Substitutions in a nanobody against an Ignavibacteria sorting domain protein

The target was the secretion system C-terminal sorting domain-containing protein from Ignavibacteria.

Target sequence: MQNYPNPFNPITTIKYSIAKPELVTLKVYDILGSEIATLINEIKTSGNYEVSFNASNLASGMYLYKLTAGNYTKVRKMILMK

Starting nanobody, numbered sequentially rather than by an antibody scheme: QWQLVESGGGLVQAGGSLRLSCTASGRIPSNILFGWYRQTAGNEREWVAYIVSSGNTLYADSVKGRFTISRDNAKNTVYLQMNSLKPEDTAVYYCAADETYEDANVYLVEYESWGQGTPVTVSS

Predicted complex (target, then binder):
């Protein structure tokens, strides 16, 4: 019996903080700007949060994730290397 | 802190080749993702290639099969070998060094840095 992790299950954790109650969205896009996933789309109270993103169905490549909360926007690169 | 210096750009005829170099100086963290971008006038920078410390590479579709990224860790140097050049490859090429957090083969970019750029012109 083997107890090794599955190397083909790329699940990552994205951490974020919310300062006051806001509608929070977290969306993933490809480099052409096409939306490929919505990870969060709900009202969040203040606090520190995490969300898991399962990239197992995505090709290796460069992606963007975009977090919005009220007037706040954060865009970052995310690179998948299977 | 580190600094990036590109070189190797120039004028070349279509079908030709150029090799770009980017030398990093200063303290280089082990979690750096090196890459190349390019920019034409009036447009945003376009990603071209990345190479991770393990040697794995990733290319934009527009350059796959024609461009090869490589690194020489002893010289802190990253190369972009550009073959079969086309007029549409004309751009200023920028070396990038991105500090990342890796989790499960996903690289989240925390900090970007850029070189000064090296111009490449491909004549028809």
């Amino acid at each position: 019996m083997q107890n090794y992790p599955n190397p083909f299950n790329p699940i990552t954790t994205i951490k974020y903080s919310i300062a006051k109650p806001e509608l929070v969205t977290l969306k993933v896009y490809d480099i052409l700007g096409s939306e490929i996933a919505t990870l969060i789309n709900e009202i969040k109270t203040s606090g520190n949060y995490e969300v898991s993103f399962n990239a197992s169905n995505l090709a290796s490549g460069m992606y963007l994730y975009k977090l919005t909360a009220g007037n706040y926007t954060k865009v970052r690169k995310m690179i998948l290397m299977k | 802190q580190w600094q990036l210096v590109e070189s190797g750009g120039g004028l070349v005829q279509a079908g030709g080749s150029l090799r770009l170099s980017c030398t990093a100086s200063g303290r280089i963290p082990s979690n750096i993702l090196f890459g190349w971008y390019r920019q034409t006038a009036g447009n945003e920078r376009e990603w071209v290639a990345y190479i991770v410390s393990s040697g794995n590479t990733l290319y934009a579709d527009s350059v796959k099969g024609r461009f090869t990224i490589s690194r020489d860790n002893a010289k802190n140097t990253v190369y972009l070998q550009m073959n079969s050049l086309k007029p549409e490859d004309t751009a200023v090429y920028y070396c990038a060094a991105d500090e990342t957090y890796e989790d499960a083969n996903v690289y989240l970019v925390e900090y970007e840095s850029w070189g000064q750029g090296t111009p490449v012109t491909v004549s028809s």

All structures and binding changes described here were predicted by computation, not observed in an experiment.

1. The N56R variant was predicted to bind the target better and became the parent sequence. In the binder's CDR2, Asn56 had only grazed target Met81. The longer arginine lay against that residue and hydrogen-bonded to its backbone, so extra reach toward the target's C-terminal tail may have helped in this background. Binder Asn105 also gained a hydrogen bond to the backbone of target Pro7, and binder Val106 met target Pro10.

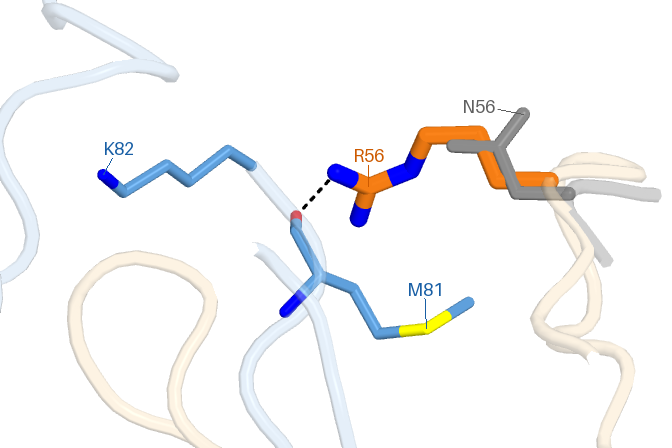
N56R near target Met81 and Lys82, with the old side chain in gray, the new one in orange and target residues in blue. Here and below, any dashes link polar atoms that lie close in one sampled model; the discussion ignores those that don't recur across predictions.

2. The L108F change in CDR3 helped predicted binding and was carried forward with N56R. Leucine had rested against target Tyr65 and Met78. Phenylalanine kept both and extended to target Thr12, Ile14 and Arg76, suggesting that a broad ring covered this surface of strands more fully. Elsewhere, binder Asp103 added hydrogen bonds to target Thr12 and Thr13, while the binder's packing against target Pro10 was lost.

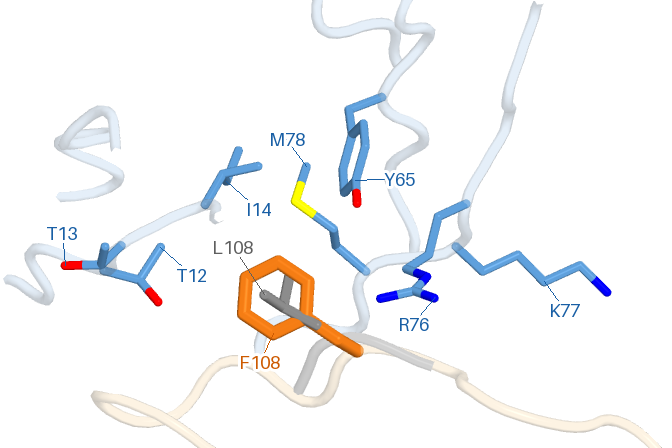
L108F with target Thr12, Ile14, Tyr65, Arg76 and Met78.

3. With R56Y, the modelled association of binder and target deteriorated sharply, and arginine was retained. Tyrosine still leaned on target Met81 but lacked arginine's hydrogen bond to its backbone. That loss alone may not account for so large a penalty; a rigid, bulky ring may also have been hard to accommodate beside the target's tail.

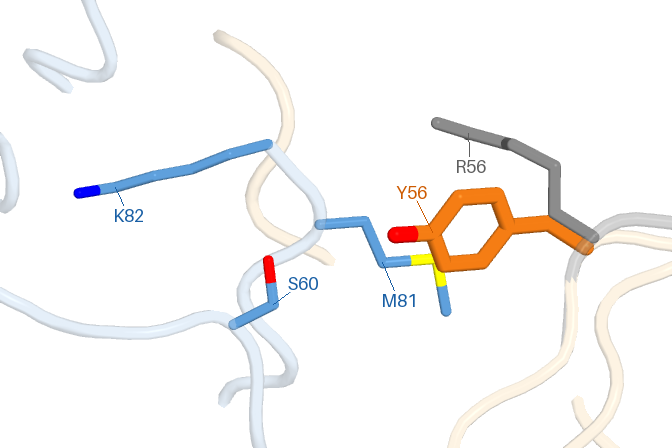
R56Y beside target Ser60, Met81 and Lys82.

4. Consider R56K, which left predicted binding about the same and was not adopted. Lysine preserved the hydrogen bond to the backbone of target Met81, bonded to the backbone of target Lys82 as well, and shifted its packing from the former residue to the latter. One long, flexible hydrogen-bond donor apparently served as well as another.

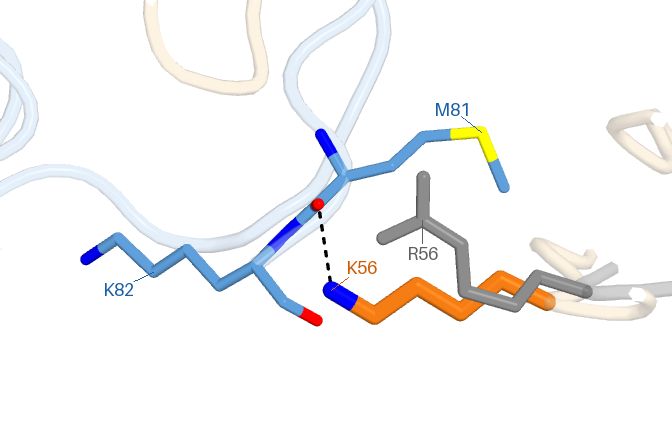
R56K beside target Met81 and Lys82.

5. The V109Q variant was predicted to bind far worse and was dropped. In CDR3, Val109 had formed a backbone-to-backbone hydrogen bond with target Lys77 and nestled against that residue. The variant could not be placed reliably, so there were no new contacts to interpret. Valine's beta-branched side chain favors an extended backbone, and it may have supported the strand pairing in a way that glutamine could not.

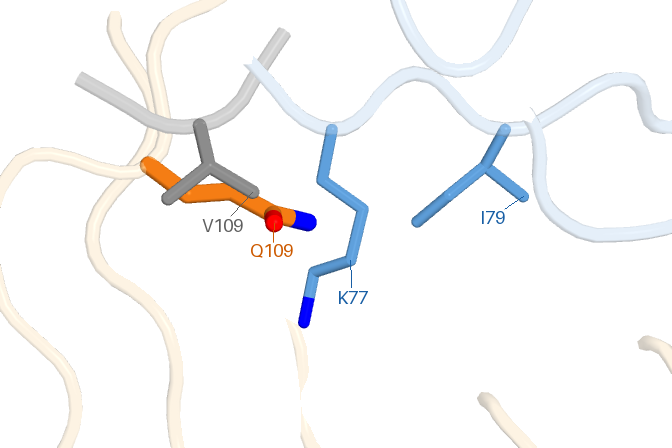
V109Q with target Lys77 and Ile79.

6. The E110Y change in CDR3 was neutral for computed binding, and the parent sequence stood. Glu110 had no persistent partner on the target in this background, and tyrosine only brushed target Arg76, although binder Glu112 gained packing against target Lys77. The ring probably buried too little surface to matter.

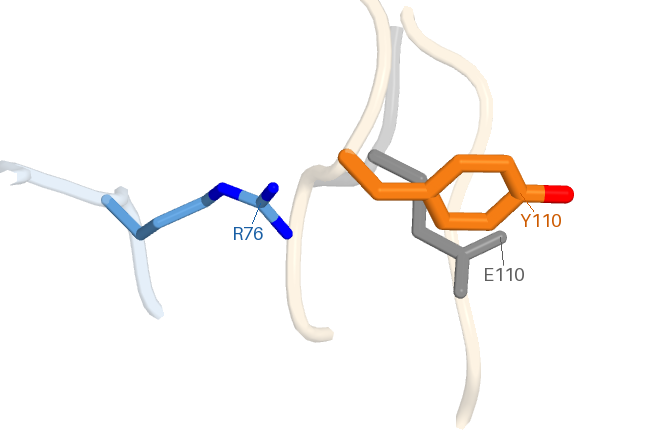
E110Y near target Arg76.

7. With D103M, the predicted association weakened greatly, and the substitution was rejected. Asp103 in CDR3 had sat against target Thr12, hydrogen-bonding to it through both backbone and side chain, and had also bonded to the backbone of target Thr13. Methionine gave up all of this and touched target Asn3 instead, while binder Tyr50 parted from target Met62. A nonpolar side chain presumably could not anchor the loop to this polar stretch of strand.

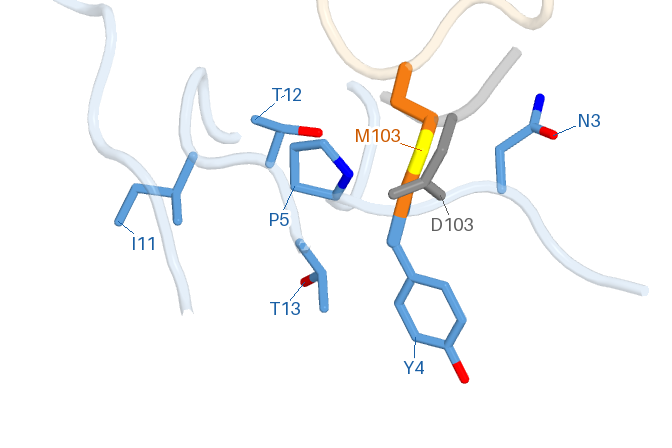
D103M with target Asn3, Thr12 and Thr13.

8. Consider Y107Q, which made modelled binding much worse and was set aside. This CDR3 position kept its main-chain hydrogen bond with target Ile79, but glutamine lost the contact that tyrosine had made with target Met81. Neighboring binder residues Ala104 and Asn105 engaged target Asn9, and binder Asp103 no longer packed against target Thr12. Aromatic rings pair well with methionine, and a polar amide was likely a poor replacement.

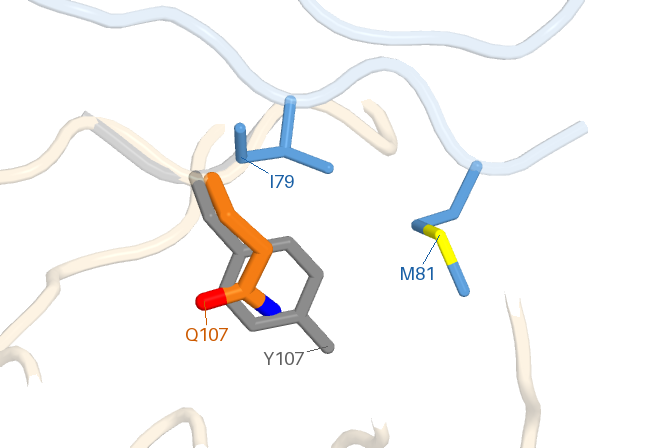
Y107Q beside target Ile79 and Met81.

9. The T57R variant showed neither gain nor loss in predicted binding and was not kept. Thr57 in CDR2 had made only glancing contact with target Met81, and arginine found no lasting partner. Binder Asp103 lost its packing against target Thr12 without evident cost. Although it lay between interface residues, position 57 seemed to contribute little itself.

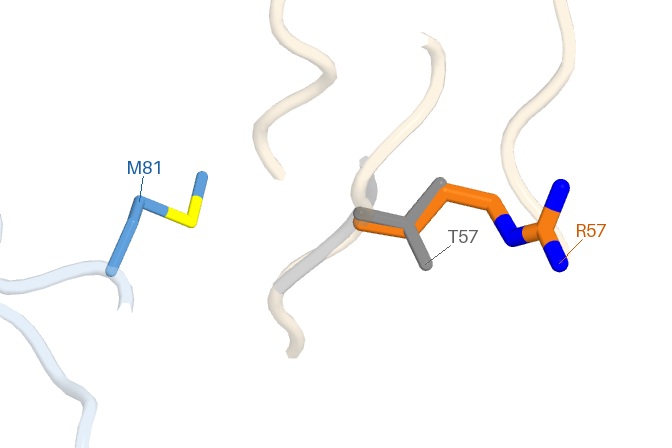
T57R near target Met81.

10. The L58F change in CDR2 badly hurt predicted binding, so leucine stayed. Leu58 had fitted against target Ser60, Gly61 and Met81. Phenylalanine retained the serine and methionine contacts but not the glycine, and binder Arg56 lost its hydrogen bond to the backbone of target Met81. The larger, flatter side chain may have been ill shaped for this site and disturbed its neighbors.

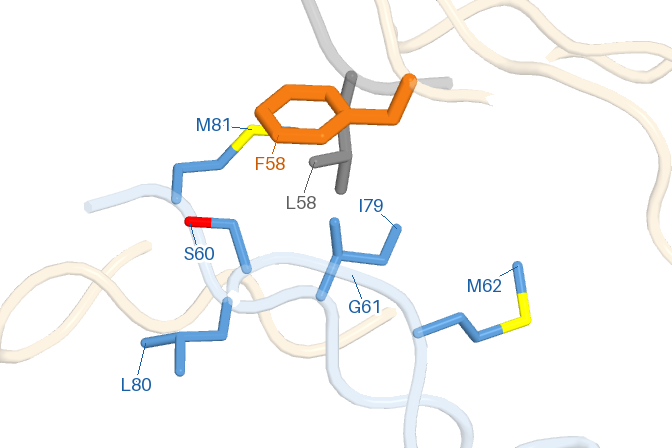
L58F with target Ser60, Gly61 and Met81.

11. With E112L, the computed association deteriorated severely, and the parent sequence was unchanged. Glu112 in CDR3 had formed a salt bridge with target Lys77, which the uncharged leucine scarcely reached. Binder Val109 also lost its packing against that lysine, as did binder Leu33 against target Ile79. A new salt bridge between binder Glu110 and target Arg76 did not compensate, suggesting that a negative charge was especially useful beside target Lys77.

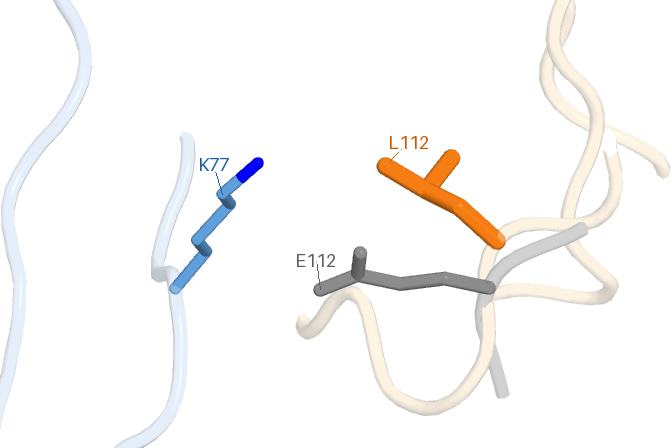
E112L near target Lys77.

12. Consider D98Y, which improved predicted binding and joined N56R and L108F in the parent sequence. Just before this substitution, Asp98 in CDR3 had no stable contact with the target, whereas tyrosine settled onto target Met62 and Ile79. Binder Trp47 and Tyr50 gave up their contacts with that methionine, and the binder's framework residue Tyr37 lost a hydrogen bond to target Lys77. Covering the hydrophobic patch with the new ring apparently outweighed these losses.

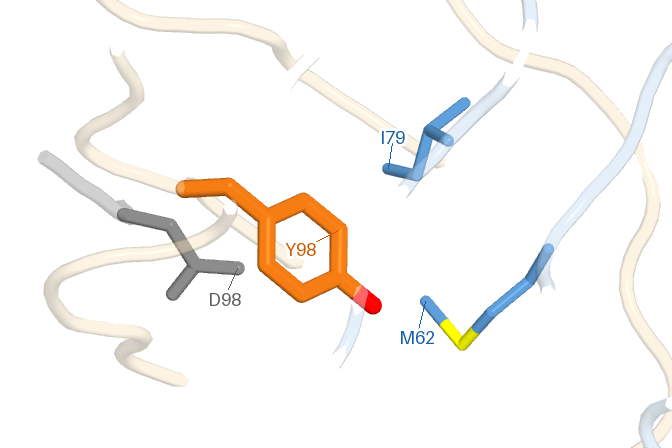
D98Y beside target Met62 and Ile79.

13. The N105G variant was expected to bind about as well as the parent sequence and was not carried forward. Asn105 in CDR3 had been hydrogen-bonded to target Met81 from backbone to backbone, and glycine did the same. Binder Tyr107 additionally came to rest against target Ile79. Because the bond at position 105 used only main-chain atoms, the side chain was probably dispensable.

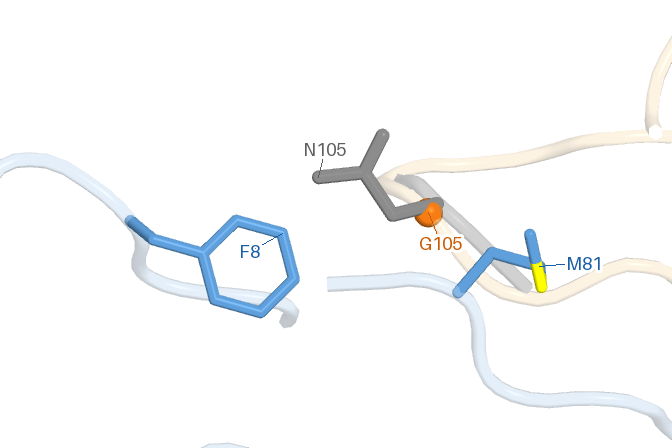
N105G with target Phe8 and Met81.

14. The Y107L change hurt modelled binding, and tyrosine was retained. Like tyrosine, leucine paired its backbone with target Ile79 and contacted target Met81, so the contacts at this position did not explain the decline. Nearby, binder Phe108 gained contact with target Arg76, while the backbone of binder Val109 lost its hydrogen bond to that arginine. Taken with Y107Q, the result suggested that the tyrosine ring offered a fit that hydrophobicity alone did not supply.

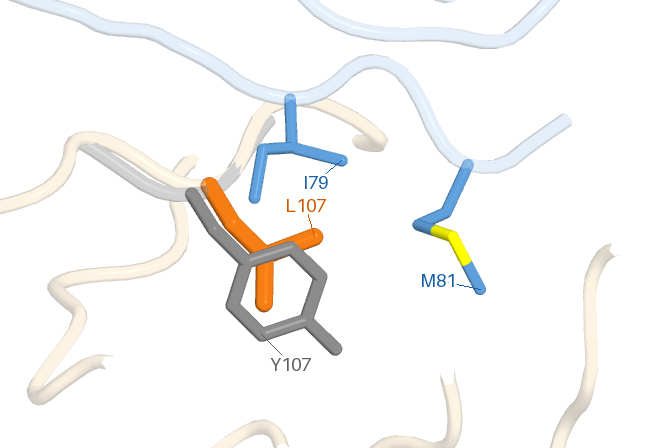
Y107L beside target Ile79 and Met81.

15. With V52A, the predicted association held steady, and the parent sequence kept valine. Either side chain at this CDR2 position touched target Met81. Around the smaller alanine, binder Leu33 gained contact with that methionine as binder Leu58 lost it, and binder Arg56 leaned against target Lys82. The surrounding residues seemed able to absorb a modest loss of volume.

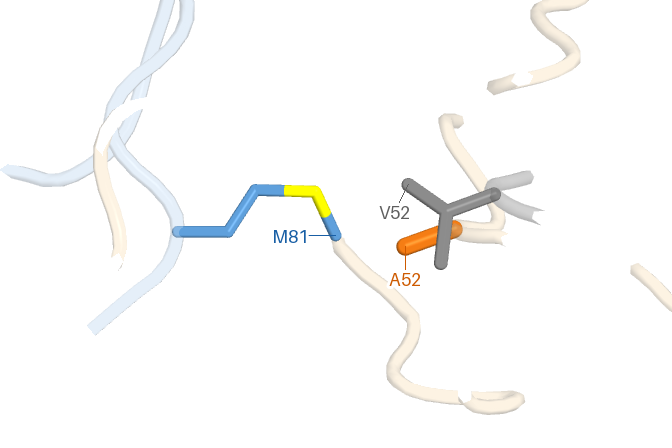
V52A near target Met81.

16. Consider V106Q, which greatly worsened computed binding and was discarded. Val106 in CDR3 had lain against target Thr12 and Met78, and glutamine reached these and target Leu80 too. However, the hydrogen bonds from the backbone of binder Asp103 to target Thr12, and from its side chain to the backbone of target Thr13, disappeared. Binder Ala104 also moved from target Thr12 to Pro10. A longer, polar side chain in this largely nonpolar site may have displaced the adjoining loop.

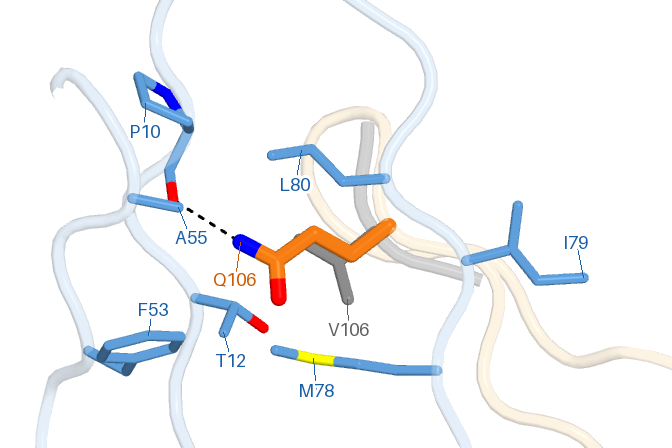
V106Q with target Pro10, Thr12, Met78 and Leu80.

17. The R56N variant brought no clear gain or loss in predicted binding, so arginine remained. Arg56 had been packing against target Met81 and hydrogen-bonding to the backbones of target Met81 and Lys82, whereas asparagine merely skimmed the methionine. The contacts did not explain why undoing trial 1 cost so little. The parent sequence now contained Tyr98 and Phe108, which may have made it less reliant on position 56.

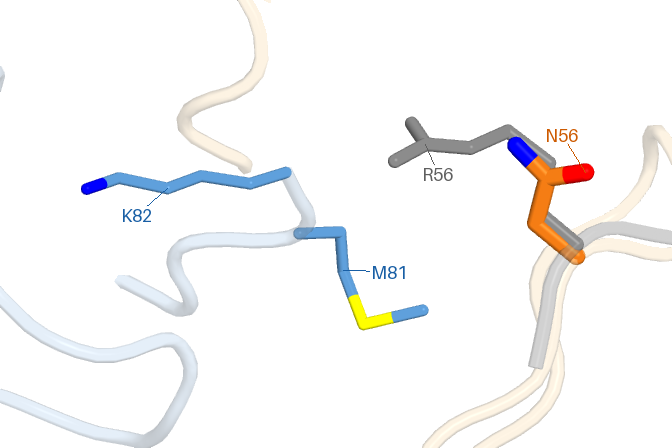
R56N beside target Met81 and Lys82.

18. The F108L change weakened predicted binding and was rejected. In this parent sequence, Phe108 had contacted target Ile14, Tyr65 and Met78, while leucine met only target Tyr65 and Arg76. Target Thr12 also lost its hydrogen bond with the backbone of binder Asp103 and its contact with binder Ala104. As in trial 2, only phenylalanine reached target Ile14, supporting the inference that the ring filled this site better.

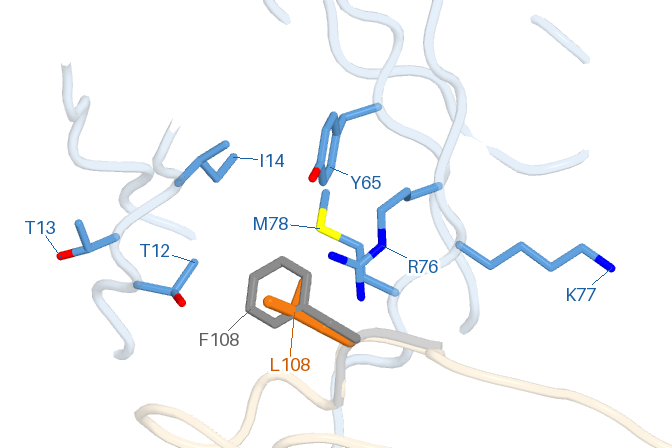
F108L with target Ile14, Tyr65, Arg76 and Met78.

19. With D103N, the modelled association was essentially unchanged, and aspartate was kept. Asparagine reproduced the hydrogen bonds to target Thr12 and to the backbone of target Thr13, losing only the packing against the former. Set beside D103M, this suggested that a short side chain able to form hydrogen bonds mattered more than a negative charge.

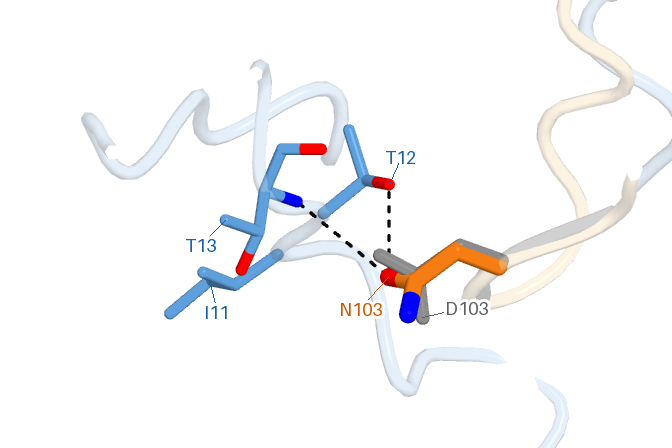
D103N with target Ile11, Thr12 and Thr13.

The best design overall was the variant from trial 12, which combined N56R, D98Y and L108F. It was predicted to bind far better than the starting nanobody, and its interface was modelled with confidence.

Final sequence: QWQLVESGGGLVQAGGSLRLSCTASGRIPSNILFGWYRQTAGNEREWVAYIVSSGRTLYADSVKGRFTISRDNAKNTVYLQMNSLKPEDTAVYYCAAYETYEDANVYFVEYESWGQGTPVTVSS

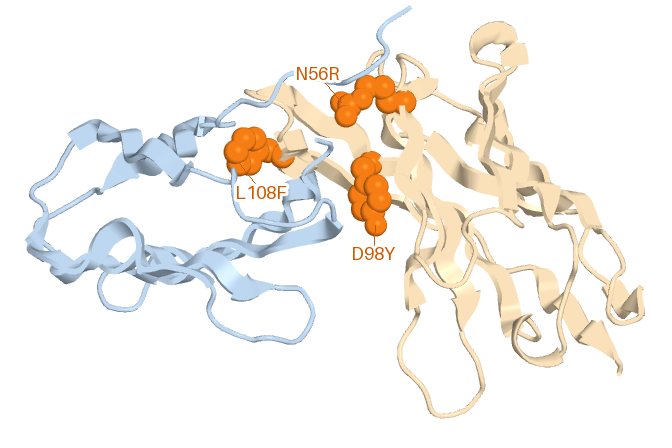
The whole final complex, with the target in pale blue, the binder in pale orange and the side chains changed by N56R, D98Y and L108F as orange spheres.

For this target, the predictions favored a binder whose CDR3 ran alongside the C-terminal strand and tail, with the backbones of binder residues 105, 107 and 109 bonded to target Met81, Ile79 and Lys77, respectively. Around this pairing they favored aromatic rings on hydrophobic surfaces: binder Tyr98 on target Met62 and Ile79, binder Tyr107 on target Met81, and binder Phe108 on target Ile14, Tyr65 and Met78. Smaller nonpolar side chains were preferred at binder Leu58, Val106 and Val109, although each was compared with only one alternative.

The favored polar anchors were aspartate or asparagine at binder position 103, facing target Thr12 and Thr13, and glutamate at binder position 112, facing target Lys77. Arginine or lysine suited binder position 56, though arginine's advantage over asparagine depended on the rest of the sequence. Binder positions 52, 57, 105 and 110 tolerated the substitutions tried.

Within the binder, the predictions argued against aromatic bulk at 56 or 58, glutamine at 106, 107 or 109, leucine in place of the rings at 107 or 108, and nonpolar replacements at 103 or 112. They favored added bulk where it covered hydrophobic target surface while leaving the backbone pairing and polar anchors intact.